Design review of a nanobody against an SCP2 domain-containing protein from Motiliproteus

The starting design was a 120-residue nanobody (VHH) directed at an SCP2 domain-containing protein from Motiliproteus, whose sequence here may be a single domain. Every structure described was modeled, and every binding outcome was predicted from those models rather than measured.

Target sequence: MSQIRALFENLESRFKPSASTDLTAVFQYQLKEGEHFHFDINNGQCTLGEGIHESPSVTMKMKFDTLKKLSNGELDGMKALMFGKLKVSGDMMLASRLPHLFPLKR

Starting nanobody: QVQLVESGGGLVQAGGSLRLSCAASGSILGVFLMGWYRQAPGKQREVVATSTNSGKTEYADSVKGRFTISRDNDKNTVDLQMNNLKPEDTADYYCRAFIRDLSGRYEDYWGQGTQVTVSS

Predicted complex (target, then binder):
Amino acid sequence: MSQIRALFENLESRFKPSASTDLTAVFQYQLKEGEHFHFDINNGQCTLGEGIHESPSVTMKMKFDTLKKLSNGELDGMKALMFGKLKVSGDMMLASRLPHLFPLKR
Amino acid sequence: QVQLVESGGGLVQAGGSLRLSCAASGSILGVFLMGWYRQAPGKQREVVATSTNSGKTEYADSVKGRFTISRDNDKNTVDLQMNNLKPEDTADYYCRAFIRDLSGRYEDYWGQGTQVTVSS
């Protein structure tokens, strides 16, 4: 199991169903290291998939190190976007919901 | 279609100043982020300064106090005032804009670049 897949599995375990009320969306991650994953969120359920989804709602491109920092709160998503460490394509409003869908663990 | 056009580059001696300008034009529904990035030969492209439509700004540490970003949301332009230039500032400078185009989706757009050369 890659460190990249393990991080996505950890993120999946942090999913907060109550933050996804009436949400149907595909959040696509494309890492510069060449591994790609997506979360398919449908009415309170989150499914981790490997690869590039056929029809993502929003696509996020970044290095794995950037993803690690975002996932543990060391890097703010807006700053990542402004510094070019995070590239977003598609429905930006969906991307802004990610901290609520996958909150930091205590 | 969306286009970004940069201007204002050139040759300047160390300690001098330049003002870069960038205009976004075309079929634009909105512009969230505009900014300046640079790439020196053999190096990766790096952020210089960015500004959101609400006026939030960020600067690379290497340019703080020397460079000032300014933005006109009505004209979709962004300028970079570069003061006290150093040879290390020599690079191709690129305008970036994060734009909601006619598809309704946000995408990044880049200009073709303008060269800044700072001689010692």

Numbering runs sequentially along each chain and follows no antibody scheme. The nanobody sat over the target's helical residues M78, L81, M82, F83 and M92 and a neighboring strand and loop. Binder residues L33, T50, T52, K56 and E58 surrounded target M82, whose backbone was hydrogen-bonded to binder Y37 and T50. Binder V47 and E58 met target F83, while binder F32 and F98 covered target L81 and M92. In CDR3, R96 bonded to the backbone of target L81, and residues 105 to 107 ran alongside target S89 and G90.

Each variant was made from, and compared with, the best design up to that point, called the incumbent.

Variant 1. The replacement of F with W at position 32, in CDR1, was expected to reduce affinity sharply. F32 had rested against target M78, L81 and M92, and with W the model found no reliable placement for the nanobody. The larger indole may not have fitted a space that suited a phenyl ring.

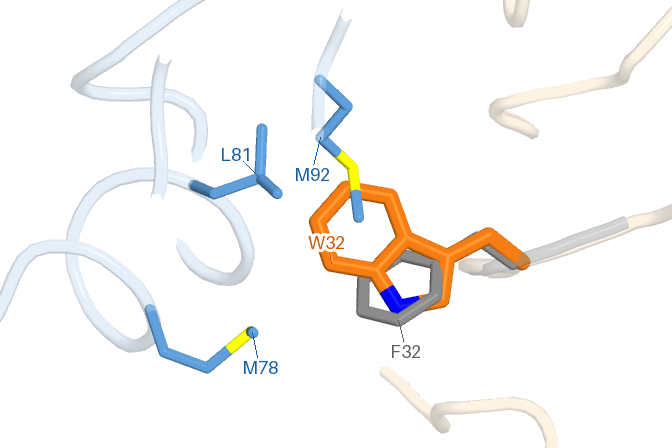
F to W at position 32, overlaid on the earlier pose, with the old side chain gray, the new one orange, and target M78, L81 and M92 blue. The close-ups each come from a single predicted structure, whose polar contacts are dashed; the text goes by what most predictions agree on, which may be fewer bonds.

Variant 2. K to I at position 56, in CDR2, together with R to Q at position 105, in CDR3, was strongly disfavored by the calculation. K56 had lain against target M82 and R105 against target G90, but the variant had no dependable pose. Both replacements removed a long, positively charged side chain, and their effects could not be separated.

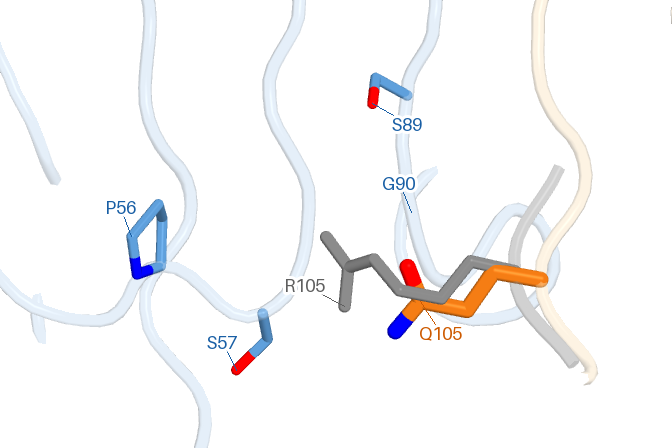
R to Q at position 105, overlaid on the earlier pose, near target P56, S57, S89 and G90.

Variant 3. With E to I at position 107, in CDR3, predicted affinity decreased greatly. E107 had touched and hydrogen-bonded to target S89, whereas the variant could not be placed with confidence. A branched hydrocarbon may have been a poor neighbor for this polar strand residue.

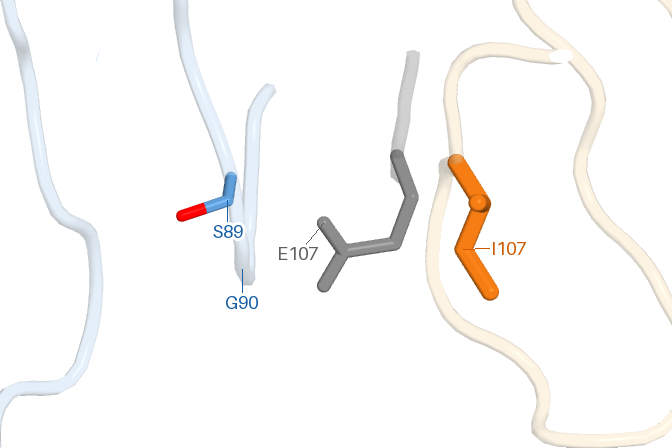
E to I at position 107, beside target S89 and G90.

Variant 4. S to F at position 51, in CDR2, made the nanobody much less likely to bind, by the model. S51 had only grazed target M82, so its contacts did not explain the loss of a credible pose. A bulky ring might have disturbed the neighboring binder residues T50 and T52.

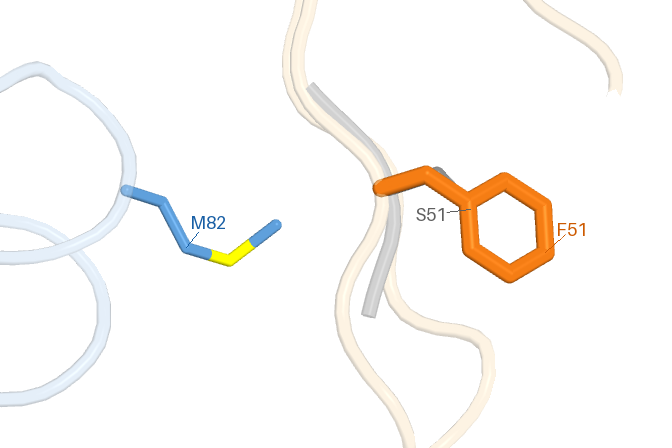
S to F at position 51, overlaid on the earlier pose, near target M82.

Variant 5. After R to Y at position 105, predicted binding was greatly reduced. The contact with target G90 gave way to an uncertain pose. This time the arginine was replaced alone, which suggested that its reach, flexibility or charge mattered beside the target's loops.

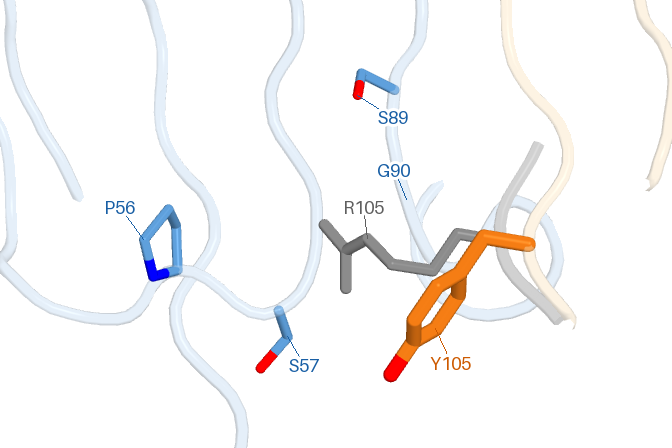
R to Y at position 105, overlaid on the earlier pose, near target P56, S57, S89 and G90.

Variant 6. The calculation strongly disfavored Y to M at position 106, in CDR3. Y106 had leaned on target M92 and shared a backbone-to-backbone hydrogen bond with target G90; the variant had no settled pose. Methionine could still form that bond in principle, so the missing aromatic ring was the likelier cause.

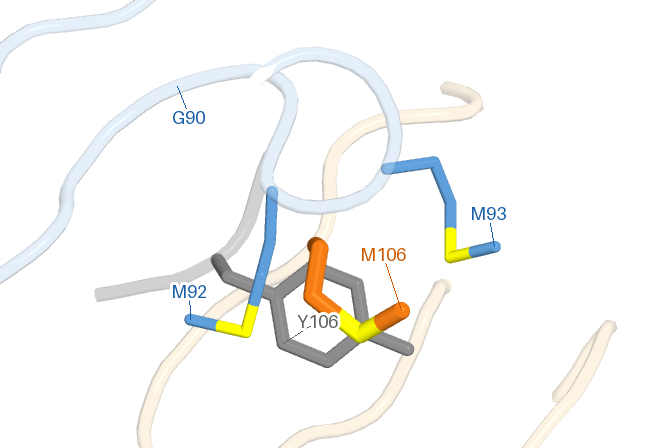
Y to M at position 106, with target G90, M92 and M93.

Variant 7. K to R at position 56 was expected to enhance affinity. Arginine kept the contact with target M82, and binder Y37 gained one with target F83. The broad guanidinium group may have seated CDR2 better while preserving the charge, though the contacts at position 56 did not show why. This variant became the incumbent.

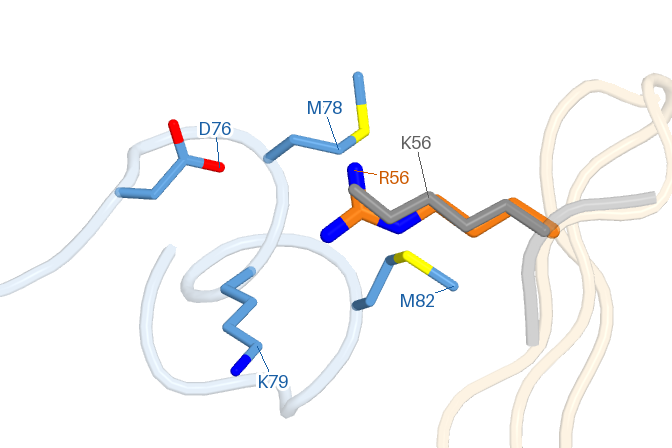
K to R at position 56, with target D76, M78, K79 and M82.

Variant 8. Combining T to V at position 57, in CDR2, with Y to L at position 106 greatly decreased predicted affinity. T57 had scarcely reached target M82, while Y106 had engaged target G90 and M92, and no trustworthy pose remained. The result was consistent with a need for the ring at 106, although V57 may have contributed.

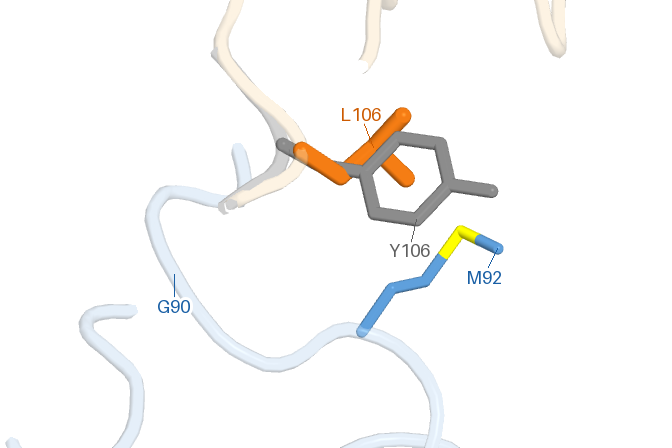
Y to L at position 106, overlaid on the earlier pose, near target G90 and M92.

Variant 9. With T to V at position 50, in CDR2, and F to L at position 98, in CDR3, predicted binding was essentially unchanged. V50 touched target M82 as the similarly shaped threonine had, and L98 retained target L81 and M92 but lost V88. Binder R96 gained a hydrogen bond to the backbone of target L86, while binder E107 no longer lay against target S89. These shifts may have offset one another, and neither replacement was kept.

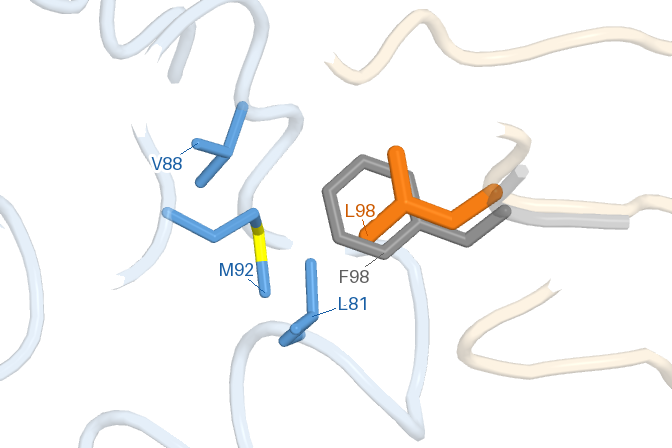
F to L at position 98, with target L81, V88 and M92.

Variant 10. E to A at position 58, in CDR2, and R to Q at position 96, in CDR3, were together strongly favored by the calculation. A58 kept target M82 and F83 but no longer reached K79. Q96 gave up the arginine's bond to the backbone of target L81 and only brushed K87. That target lysine now made a hydrogen bond with binder Y37 and a salt bridge with binder D108, while Y37 left target M82 and F83.

Alanine plausibly suited the hydrophobic patch better than a carboxylate, and removing the positive charge at 96 may have let target K87 approach. Neither replacement was tested alone, and both passed into the new incumbent.

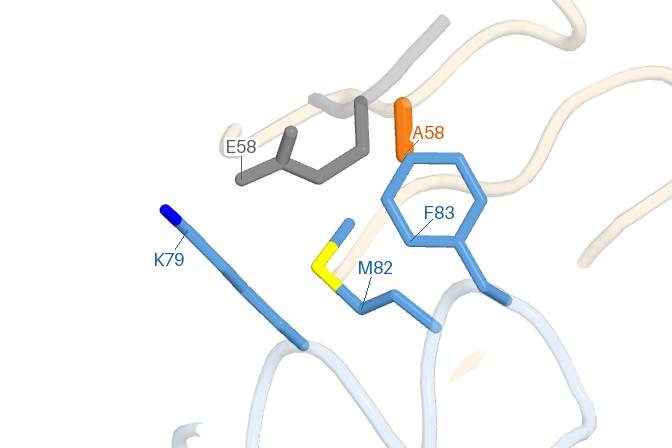
E to A at position 58, with target K79, M82 and F83.

Variant 11. Pairing R to K at position 56 with R to V at position 105 was expected to reduce affinity greatly. R56 had touched target M82, close to the like charge of K79, and R105 had met target G90 and bonded to the backbone of S57. The variant's placement was unreliable. Because K56 had supported a pose in the starting design, suspicion fell mainly on V105, whose short side chain could not make that bond.

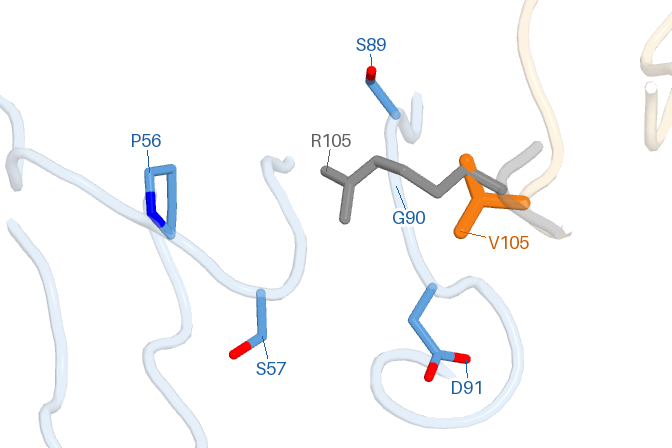
R to V at position 105, with target P56, S57, S89, G90 and D91.

Variant 12. Y to H at position 59, in CDR2, with F to W at position 98 left the design far less likely to bind, by the model. Position 59 stayed at the fringe of target F83. Whereas F98 had touched target V88 and M92, W98 touched K87 and V88, and binder E107 lost its hydrogen bond to target S89. The indole appeared too large to hold the position against M92, making it the more probable cause.

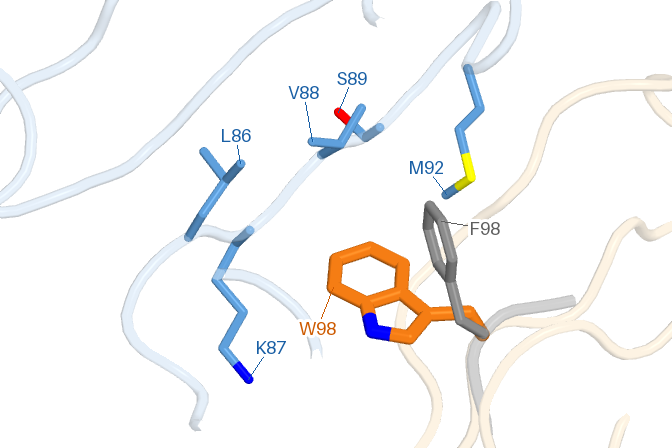
F to W at position 98, with target L86, K87, V88, S89 and M92.

Variant 13. Predicted affinity decreased steeply with F to T at position 32 and Y to R at position 59. F32 had covered target M78, L81 and M92, and Y59 had hardly met target F83; the variant gave no convincing pose. A small polar threonine probably could not fill that hydrophobic site, though R59 could not be excluded as a cause.

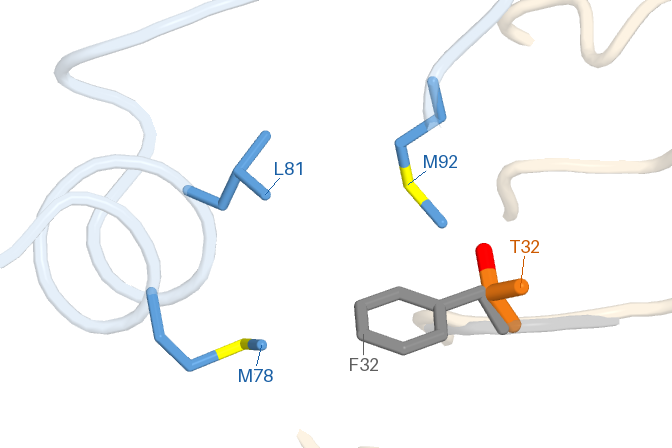
F to T at position 32, overlaid on the earlier pose, near target M78, L81 and M92.

Variant 14. For Y to P at position 106 and E to L at position 107, predicted binding was much reduced. The pair had engaged target S89, G90 and M92, but the model could no longer position the nanobody firmly. Proline lacks both an aromatic ring and a backbone NH, and leucine has no polar group to offer a serine, so either could have been responsible.

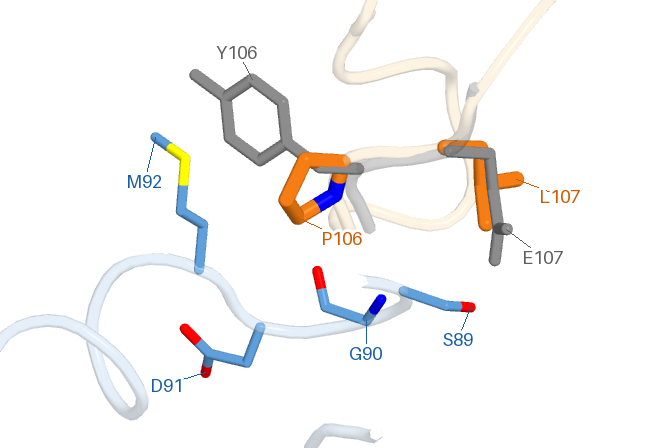
Y to P at position 106 and E to L at position 107, overlaid on the earlier pose, near target S89, G90, D91 and M92.

Variant 15. Y to N at position 106 and E to T at position 107 were heavily disfavored by the calculation. Contacts with target S89, G90 and M92 again gave way to an uncertain pose. Polarity alone was apparently insufficient, perhaps because these side chains lacked the tyrosine's surface and the glutamate's length and charge.

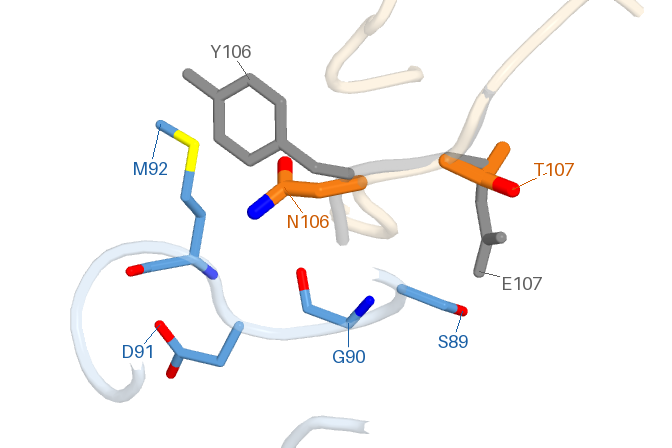
Y to N at position 106 and E to T at position 107, overlaid on the earlier pose, near target S89, G90, D91 and M92.

Variant 16. With E to M at position 107, predicted affinity decreased. Glutamate had bonded to target S89, whereas methionine made no consistent contact with the target. Since the two are similar in length, the carboxylate seemed to be what mattered.

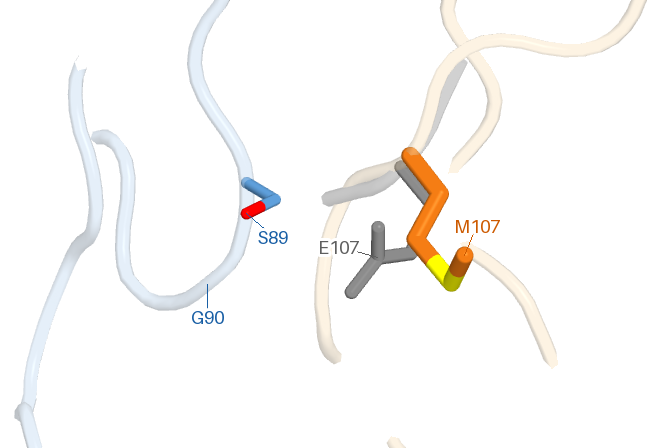
E to M at position 107, beside target S89 and G90.

Variant 17. T to I at position 52, in CDR2, with F to L at position 98 improved predicted binding. I52 kept target M82 and added M78, as might be expected of a larger nonpolar side chain beside methionines. L98 retained target M92 and exchanged V88 for L81. Binder R105 gained a hydrogen bond to the backbone of target P56, while binder E107 lost its bond to target S89, so that bond was not indispensable.

L98 had also appeared in the neutral variant 9, which hinted at a role for I52, but the backgrounds differed and neither replacement was isolated. Both were carried forward in the new incumbent.

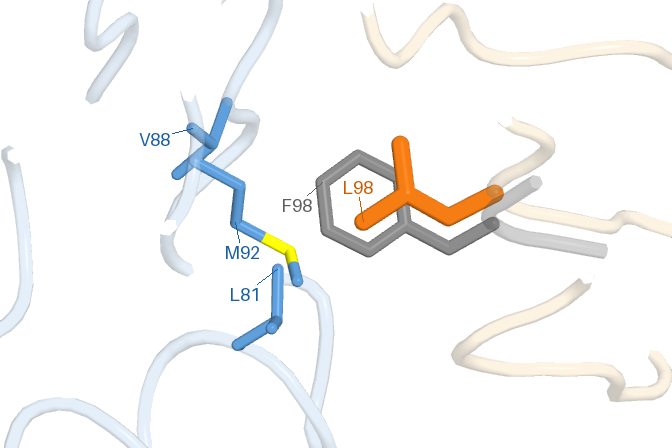
F to L at position 98, with target L81, V88 and M92.

Variant 18. Y to H at position 59 left predicted binding about the same. Histidine, like tyrosine, made only glancing contact with target F83. This tolerance supported the inference that W98 had caused the decline in variant 12. The incumbent was retained.

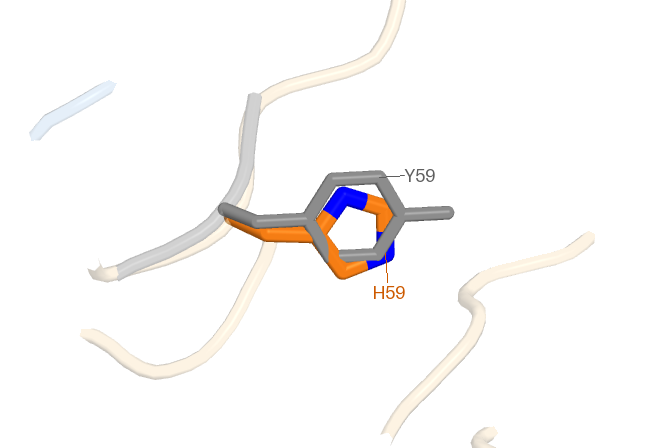
Y to H at position 59, with no target residue near enough to be drawn.

The best design overall was variant 17, which was strongly favored over the start and had a confidently modeled interface. It carried T to I at position 52, K to R at 56, E to A at 58, R to Q at 96 and F to L at 98.

Final nanobody: QVQLVESGGGLVQAGGSLRLSCAASGSILGVFLMGWYRQAPGKQREVVATSINSGRTAYADSVKGRFTISRDNDKNTVDLQMNNLKPEDTADYYCQALIRDLSGRYEDYWGQGTQVTVSS

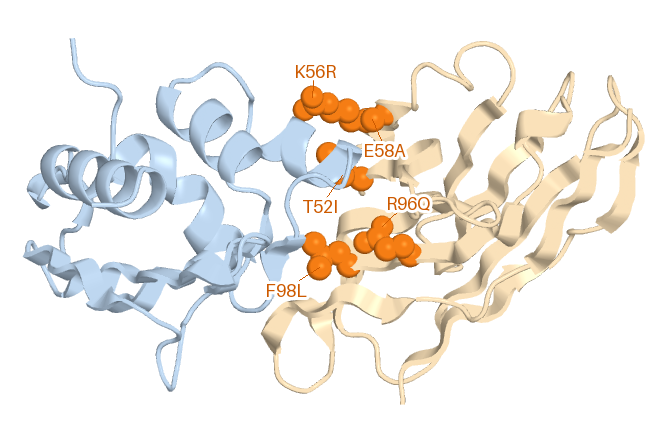
The whole final complex, with the target pale blue, the binder pale orange, and side chains that differ from the start as orange spheres.

The predictions favored close, mostly nonpolar coverage of target M78, L81, M82, F83 and M92. In the binder, that meant F at 32 and a moderately sized hydrophobe such as L at 98, with I52, R56 and A58 joining L33, V47 and T50 around target M82 and F83. Beside target K87, the preferred design had a neutral Q at 96 and used Y37 as a hydrogen-bond partner.

Along the target's loops, the predictions favored keeping binder R105, which reached the backbones of P56 and S57, and Y106, which bonded to G90 and lay against M92. E107 was also preferred to every alternative tried, although its steady contact with target S89 was absent from the final model. The calculations argued against W at 32 or 98, a bulky ring at 51, and the tested substitutes at 105 to 107, while peripheral position 59 accepted histidine with no predicted gain.